# A nanobody against the AFAP1L2 PH domain

The target is the PH domain of actin filament-associated protein 1-like 2 from *Xenopus laevis*.

Target sequence: ALETSNYLNVLINSQWKSRYCCIKDGQLHFYQDRNKTKNAAQPVSLIGCDIIPQPTQDHLYSFRILQNGEELATLEAKSSEDMGHWLGLLLLESG

Starting nanobody, numbered sequentially along the chain: QVQLVESGGGLVQAGGSLRLSCGASGTISSAVFTGWYRQASGKQRELVASIIPGDVTDYADSVKGRFTISRDNAKNTVYLQMNSLKPEDTAVYYCKAYILAGGRVDPYWGQGTQVTVSS

Every structure and outcome here is a computer prediction, not a laboratory measurement.

## Along the target's helix

Step 1, V32→Q + F33→M + S50→Q, is a large predicted loss. In the starting binder, V32 and F33 of CDR1 cover the target's G84, G88, S80 and E81, while S50 of CDR2 hydrogen-bonds to target S80. The variant has no reliable placement. Glycines let a partner approach a helix closely, so long, polar glutamine may fit poorly at 32.

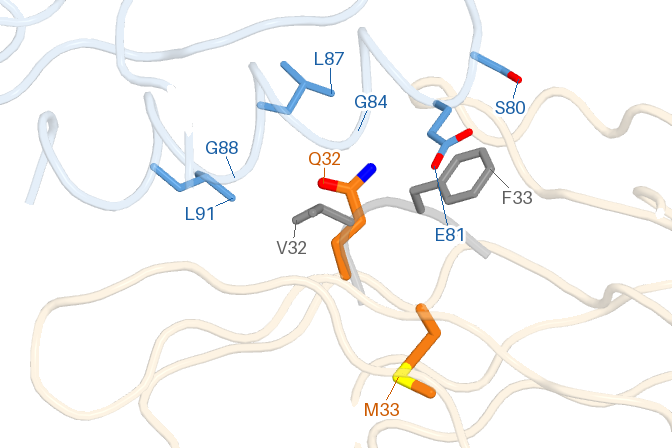
V32→Q and F33→M near target S80, E81, G84 and G88, with old side chains gray, new ones orange and target residues blue. In every panel, a dashed line is a polar contact in that particular model; the discussion ignores those that don't recur across predictions.

Step 2, I52→Y + V56→L + K96→N, also brings a large predicted loss. The binder's I52 and V56 in CDR2 rest on target M83 and P55, and K96 in CDR3 forms a salt bridge with target E81. No convincing complex remains. Removing the charge or crowding CDR2 could each be responsible.

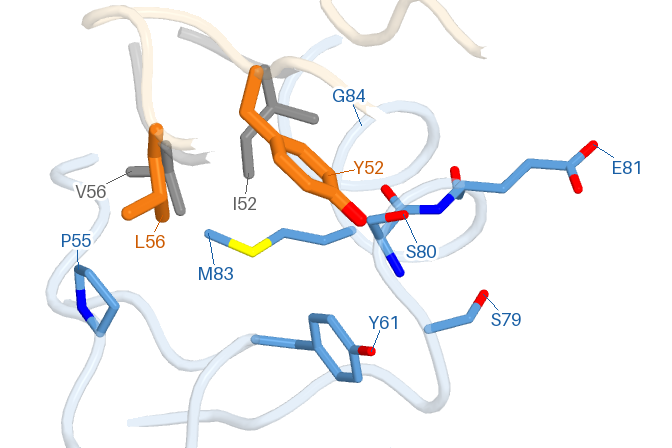
I52→Y and V56→L overlaid on the earlier pose, near target P55 and M83.

In step 3, R104→N alone causes a large predicted loss. This CDR3 arginine only grazes target L92, yet the variant has no dependable binding position. The contacts do not explain why.

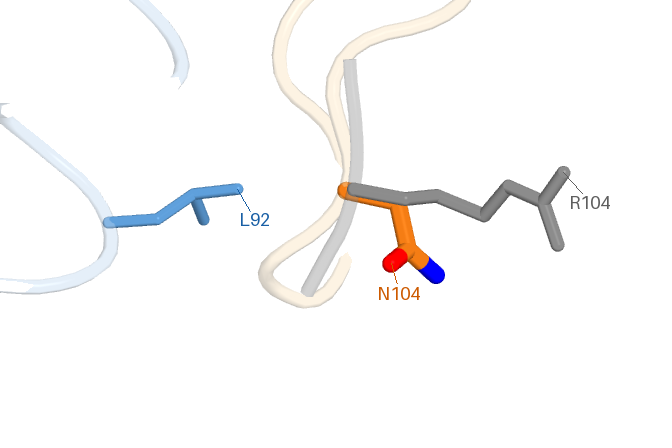
R104→N overlaid on the earlier pose, beside target L92.

With V105→N, step 4 shows a large predicted loss. The CDR3 valine sits against target G88, L89 and L92, and asparagine leaves the docking uncertain. The side chains are similar in size, so the likely cost is putting a polar amide on a hydrophobic patch.

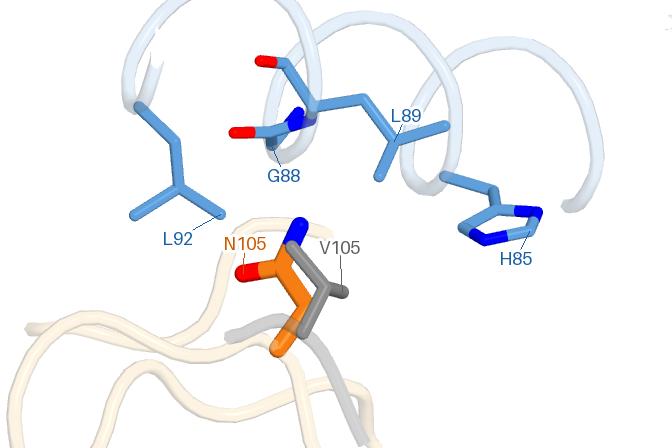
V105→N overlaid on the earlier pose, among target H85, G88, L89 and L92.

Step 5 combines V32→T + S50→E + D58→W for a large predicted loss, again without a trustworthy pose. Threonine adds polarity over the target's glycines, and glutamate brings negative charge near target S80 and its acidic neighbor E81. Tryptophan cannot reproduce the hydrogen bond from CDR2's D58 side chain as an aspartate would offer it to target Y61. Any of these may matter.

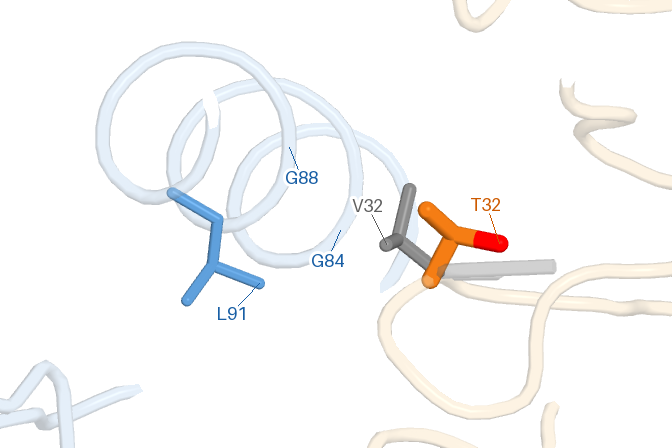
V32→T overlaid on the earlier pose, near target G84, G88 and L91.

## Around target L87, L91 and H85

Step 6, P53→F in CDR2, yields a predicted gain. The binder's proline packs only against target L87, whereas phenylalanine also reaches target P53 and L91. Its ring probably buries more of this hydrophobic surface between strand and helix. Nearby, target G84 trades contact with binder V32 for Y98. The edit is kept in the best design so far.

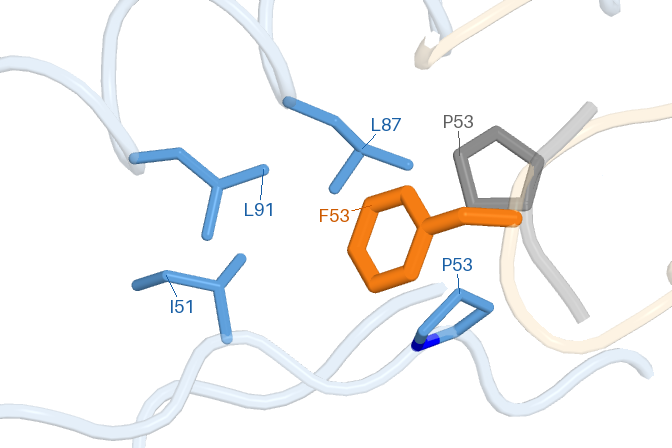
P53→F among target I51, P53, L87 and L91.

Step 7, Y98→T + L100→I + P107→D, leaves the prediction about level. All lie in CDR3. Y98 covers target E81, G84 and H85, while the shorter threonine retains only H85. Position 100 moves from target L92 to G88 and L91, and D107 hydrogen-bonds to H85 where proline had no lasting contact. These changes may cancel, and the edits are set aside.

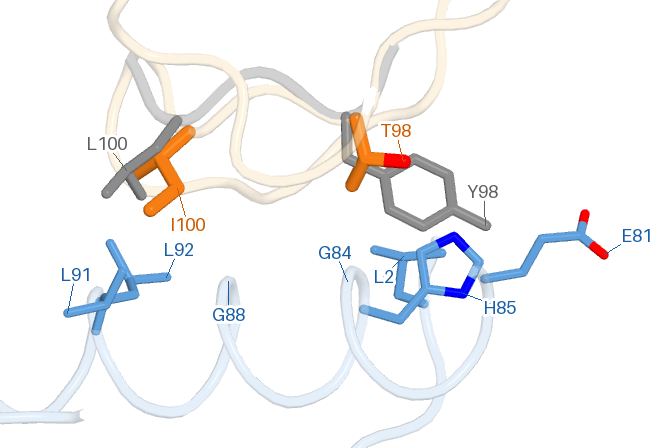
Y98→T and L100→I near target E81, H85, G88, L91 and L92.

For step 8, F53→S + G103→A + R104→T, the result is a large predicted loss. Serine merely brushes target P53, giving up the ring's hold on L87 and L91. Binder positions 103 and 104 graze target L92 both before and after. Lost hydrophobic packing is a plausible cause, though step 3 shows that replacing R104 can be costly by itself.

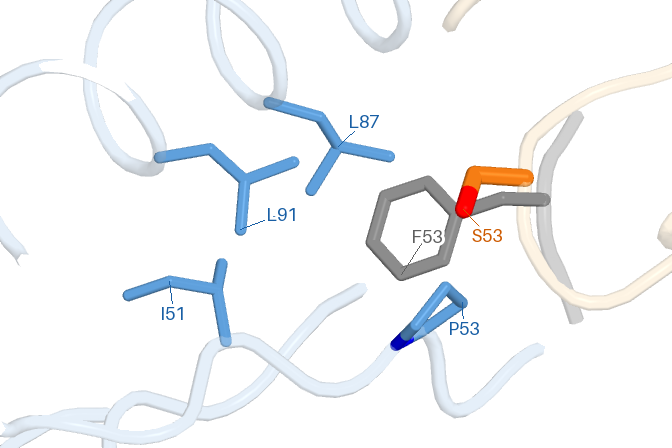
F53→S near target I51, P53, L87 and L91.

A large predicted loss follows D58→Y + R104→V + V105→N in step 9. The binder adopts a different pose, with position 58 leaving target Y61 for H85. Neither V104 nor N105 holds a contact, although V105 had covered target L2, G88, L89 and L92. This agrees with steps 3 and 4, so the tyrosine's own effect is unknown.

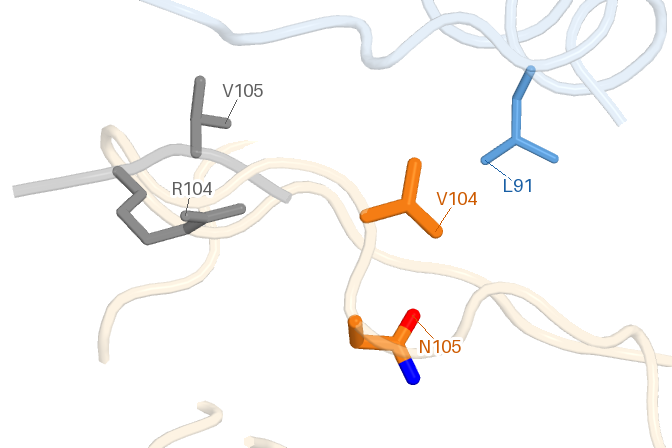
V105→N and R104→V near target L91, with the old binder overlaid on the new pose.

## The target's P53–P55 stretch

Step 10, I52→V + V56→I + L100→I, produces a predicted gain. V52 keeps isoleucine's contacts with target S80 and M83. The longer I56 adds target P53 to its contact with P55, and position 100 shifts from target L92 to G88. These modest hydrophobic swaps may refine the fit, although none is tested alone. All are carried forward.

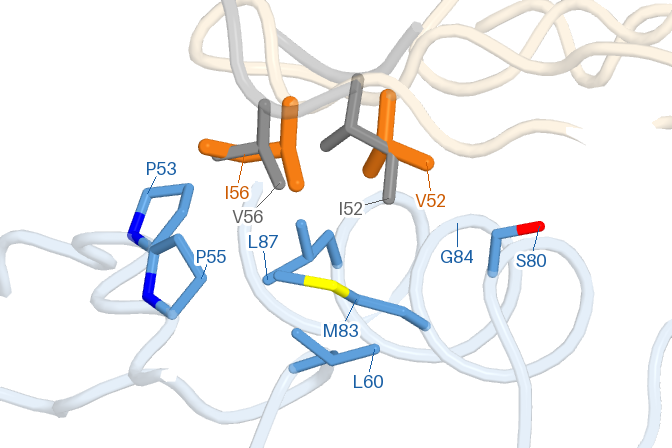
I52→V and V56→I near target P53, P55, S80 and M83.

## CDR3 beside target E81 and H85

Step 11 applies Y98→T alone, and it is a predicted loss. Tyrosine hydrogen-bonds to target E81 and lies against E81, G84 and H85. Threonine, apparently too short to replace it unaided, makes only a glancing contact with target L2. Y98 stays.

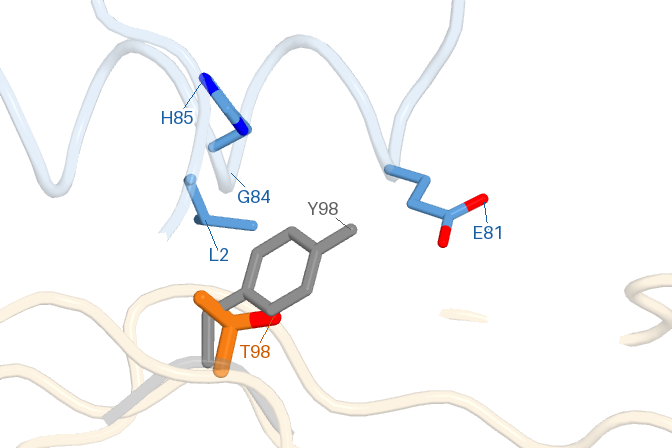
Y98→T near target L2, E81, G84 and H85.

In step 12, I28→N + Y98→T + P107→D gives a predicted gain. T98 gives up target E81 and G84 but packs against H85. Position 107 leaves target L2 to pack against and hydrogen-bond with H85, despite bringing its negative charge near E81. Binder V32 also picks up target L87.

Read alongside steps 7 and 11, this suggests that D107 compensates for the missing tyrosine. Position 28 in CDR1 has no persistent target contact in either form, but an indirect contribution remains possible. This variant becomes the best design so far.

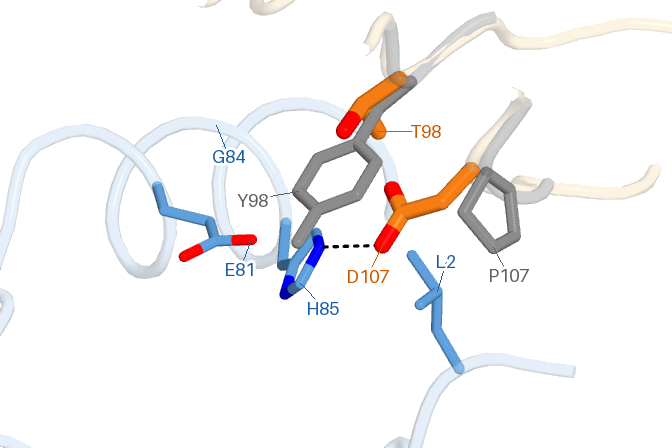
Y98→T and P107→D around target L2, E81, G84 and H85.

Step 13, F53→I + T98→I + V105→F, ends in a large predicted loss. I53 only skims target P53, L87 and L91, and I98 moves from target H85 to G84. F105 reaches H85 but surrenders L92. The binder also loses V32's packing on target L87 and D107's on H85. Hydrophobicity alone seems insufficient when the shapes change.

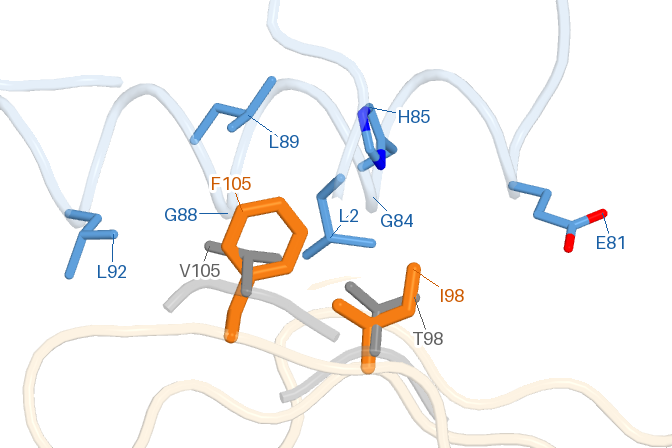
V105→F and T98→I near target G84, H85, L89 and L92.

## The target's L60–Y61 loop and the helix end

D58→E, in step 14, makes little predicted difference. Both acids hydrogen-bond to target Y61, while the packing shifts from target L60 to Y61. The site seems to tolerate either length, and D58 is retained.

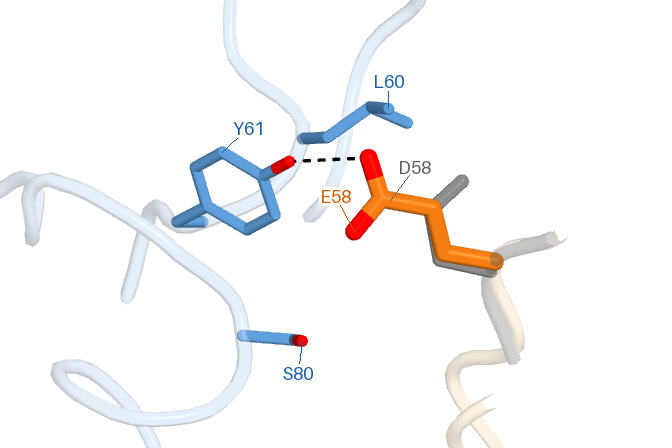
D58→E beside target L60, Y61 and S80.

Step 15 tries S50→T + I56→W + D107→F, with a large predicted loss. T50 preserves the hydrogen bond to target S80. W56 spreads over target P55, L60, Y61, S80 and M83 but leaves P53, while F107 abandons target H85 for L2. Binder F33 gains target G84, but V32, V52 and F53 lose G84, S80 and L87, respectively. Tryptophan may be displacing its neighbors, or the missing H85 bond may matter more.

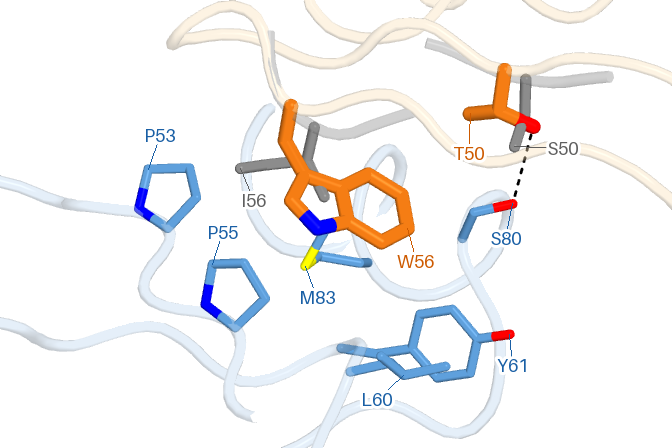
I56→W and S50→T near target P55, L60, Y61, S80 and M83.

Step 16, V32→L + V105→M + D106→I, registers a predicted loss. V32's packing on target G84, L87 and G88 gives way to faint contacts. M105 gains target H85 but loses L2 and L92, and position 106 in CDR3 loses its light touch on target A1 and L2. Binder I56 slides from target P53 toward L60 and M83, and F53 loses L91. The longer side chains at 32 and 105 may disturb the close fit, and the edits are dropped.

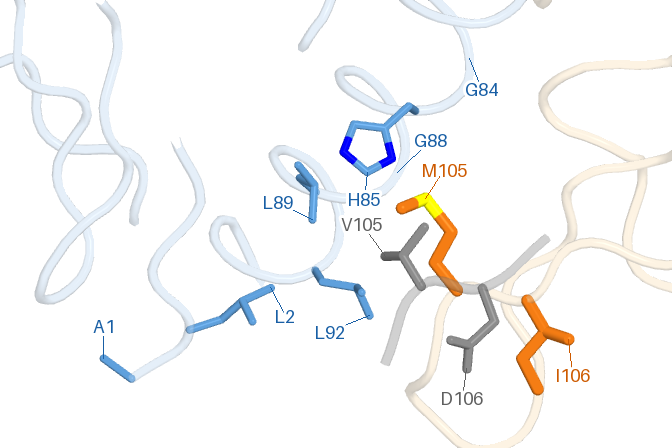
V105→M and D106→I near target A1, L2, H85, L89 and L92.

## What this target wants from a binder

The best design overall comes from step 12 and carries I28→N + I52→V + P53→F + V56→I + Y98→T + L100→I + P107→D. It has a confidently modelled interface and represents a large predicted gain over the start.

Final sequence: QVQLVESGGGLVQAGGSLRLSCGASGTNSSAVFTGWYRQASGKQRELVASIVFGDITDYADSVKGRFTISRDNAKNTVYLQMNSLKPEDTAVYYCKATIIAGGRVDDYWGQGTQVTVSS

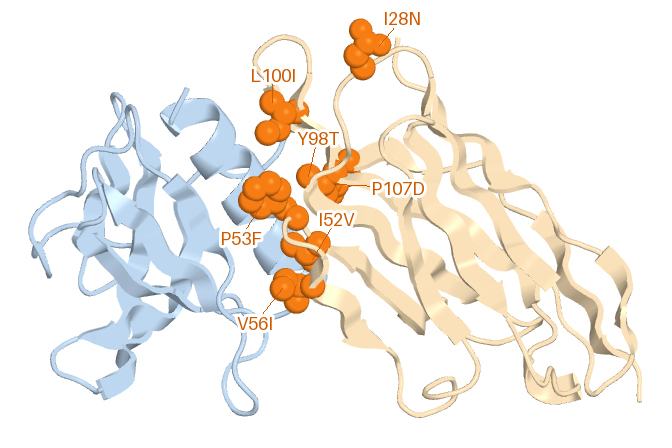
The final complex, with the target pale blue, the binder pale orange and side chains that differ from the start shown as orange spheres.

The predictions favor close hydrophobic coverage of the target's helix and neighboring strand. The clearest case is phenylalanine at binder position 53, spanning target P53, L87 and L91. Compact, branched side chains surround it: V32 and I100 by the helix glycines, V52 on M83, I56 on the prolines and V105 against L2, L89 and L92.

Polar partners complete the modelled interface. Binder K96 and framework Y37 engage target E81, S50 bonds to target S80 beside the packing of F33, and either acid at 58 meets target Y61. Near target H85, threonine at 98 is favored only in combination, plausibly because of D107.

The predictions argue against asparagine at 105, shortening Y98 on its own, and replacing R104 despite its slight contact. More tentatively, since these edits come in groups, they disfavor shrinking F53, removing K96's charge and adding bulk at 32 or 105 or a tryptophan at 56.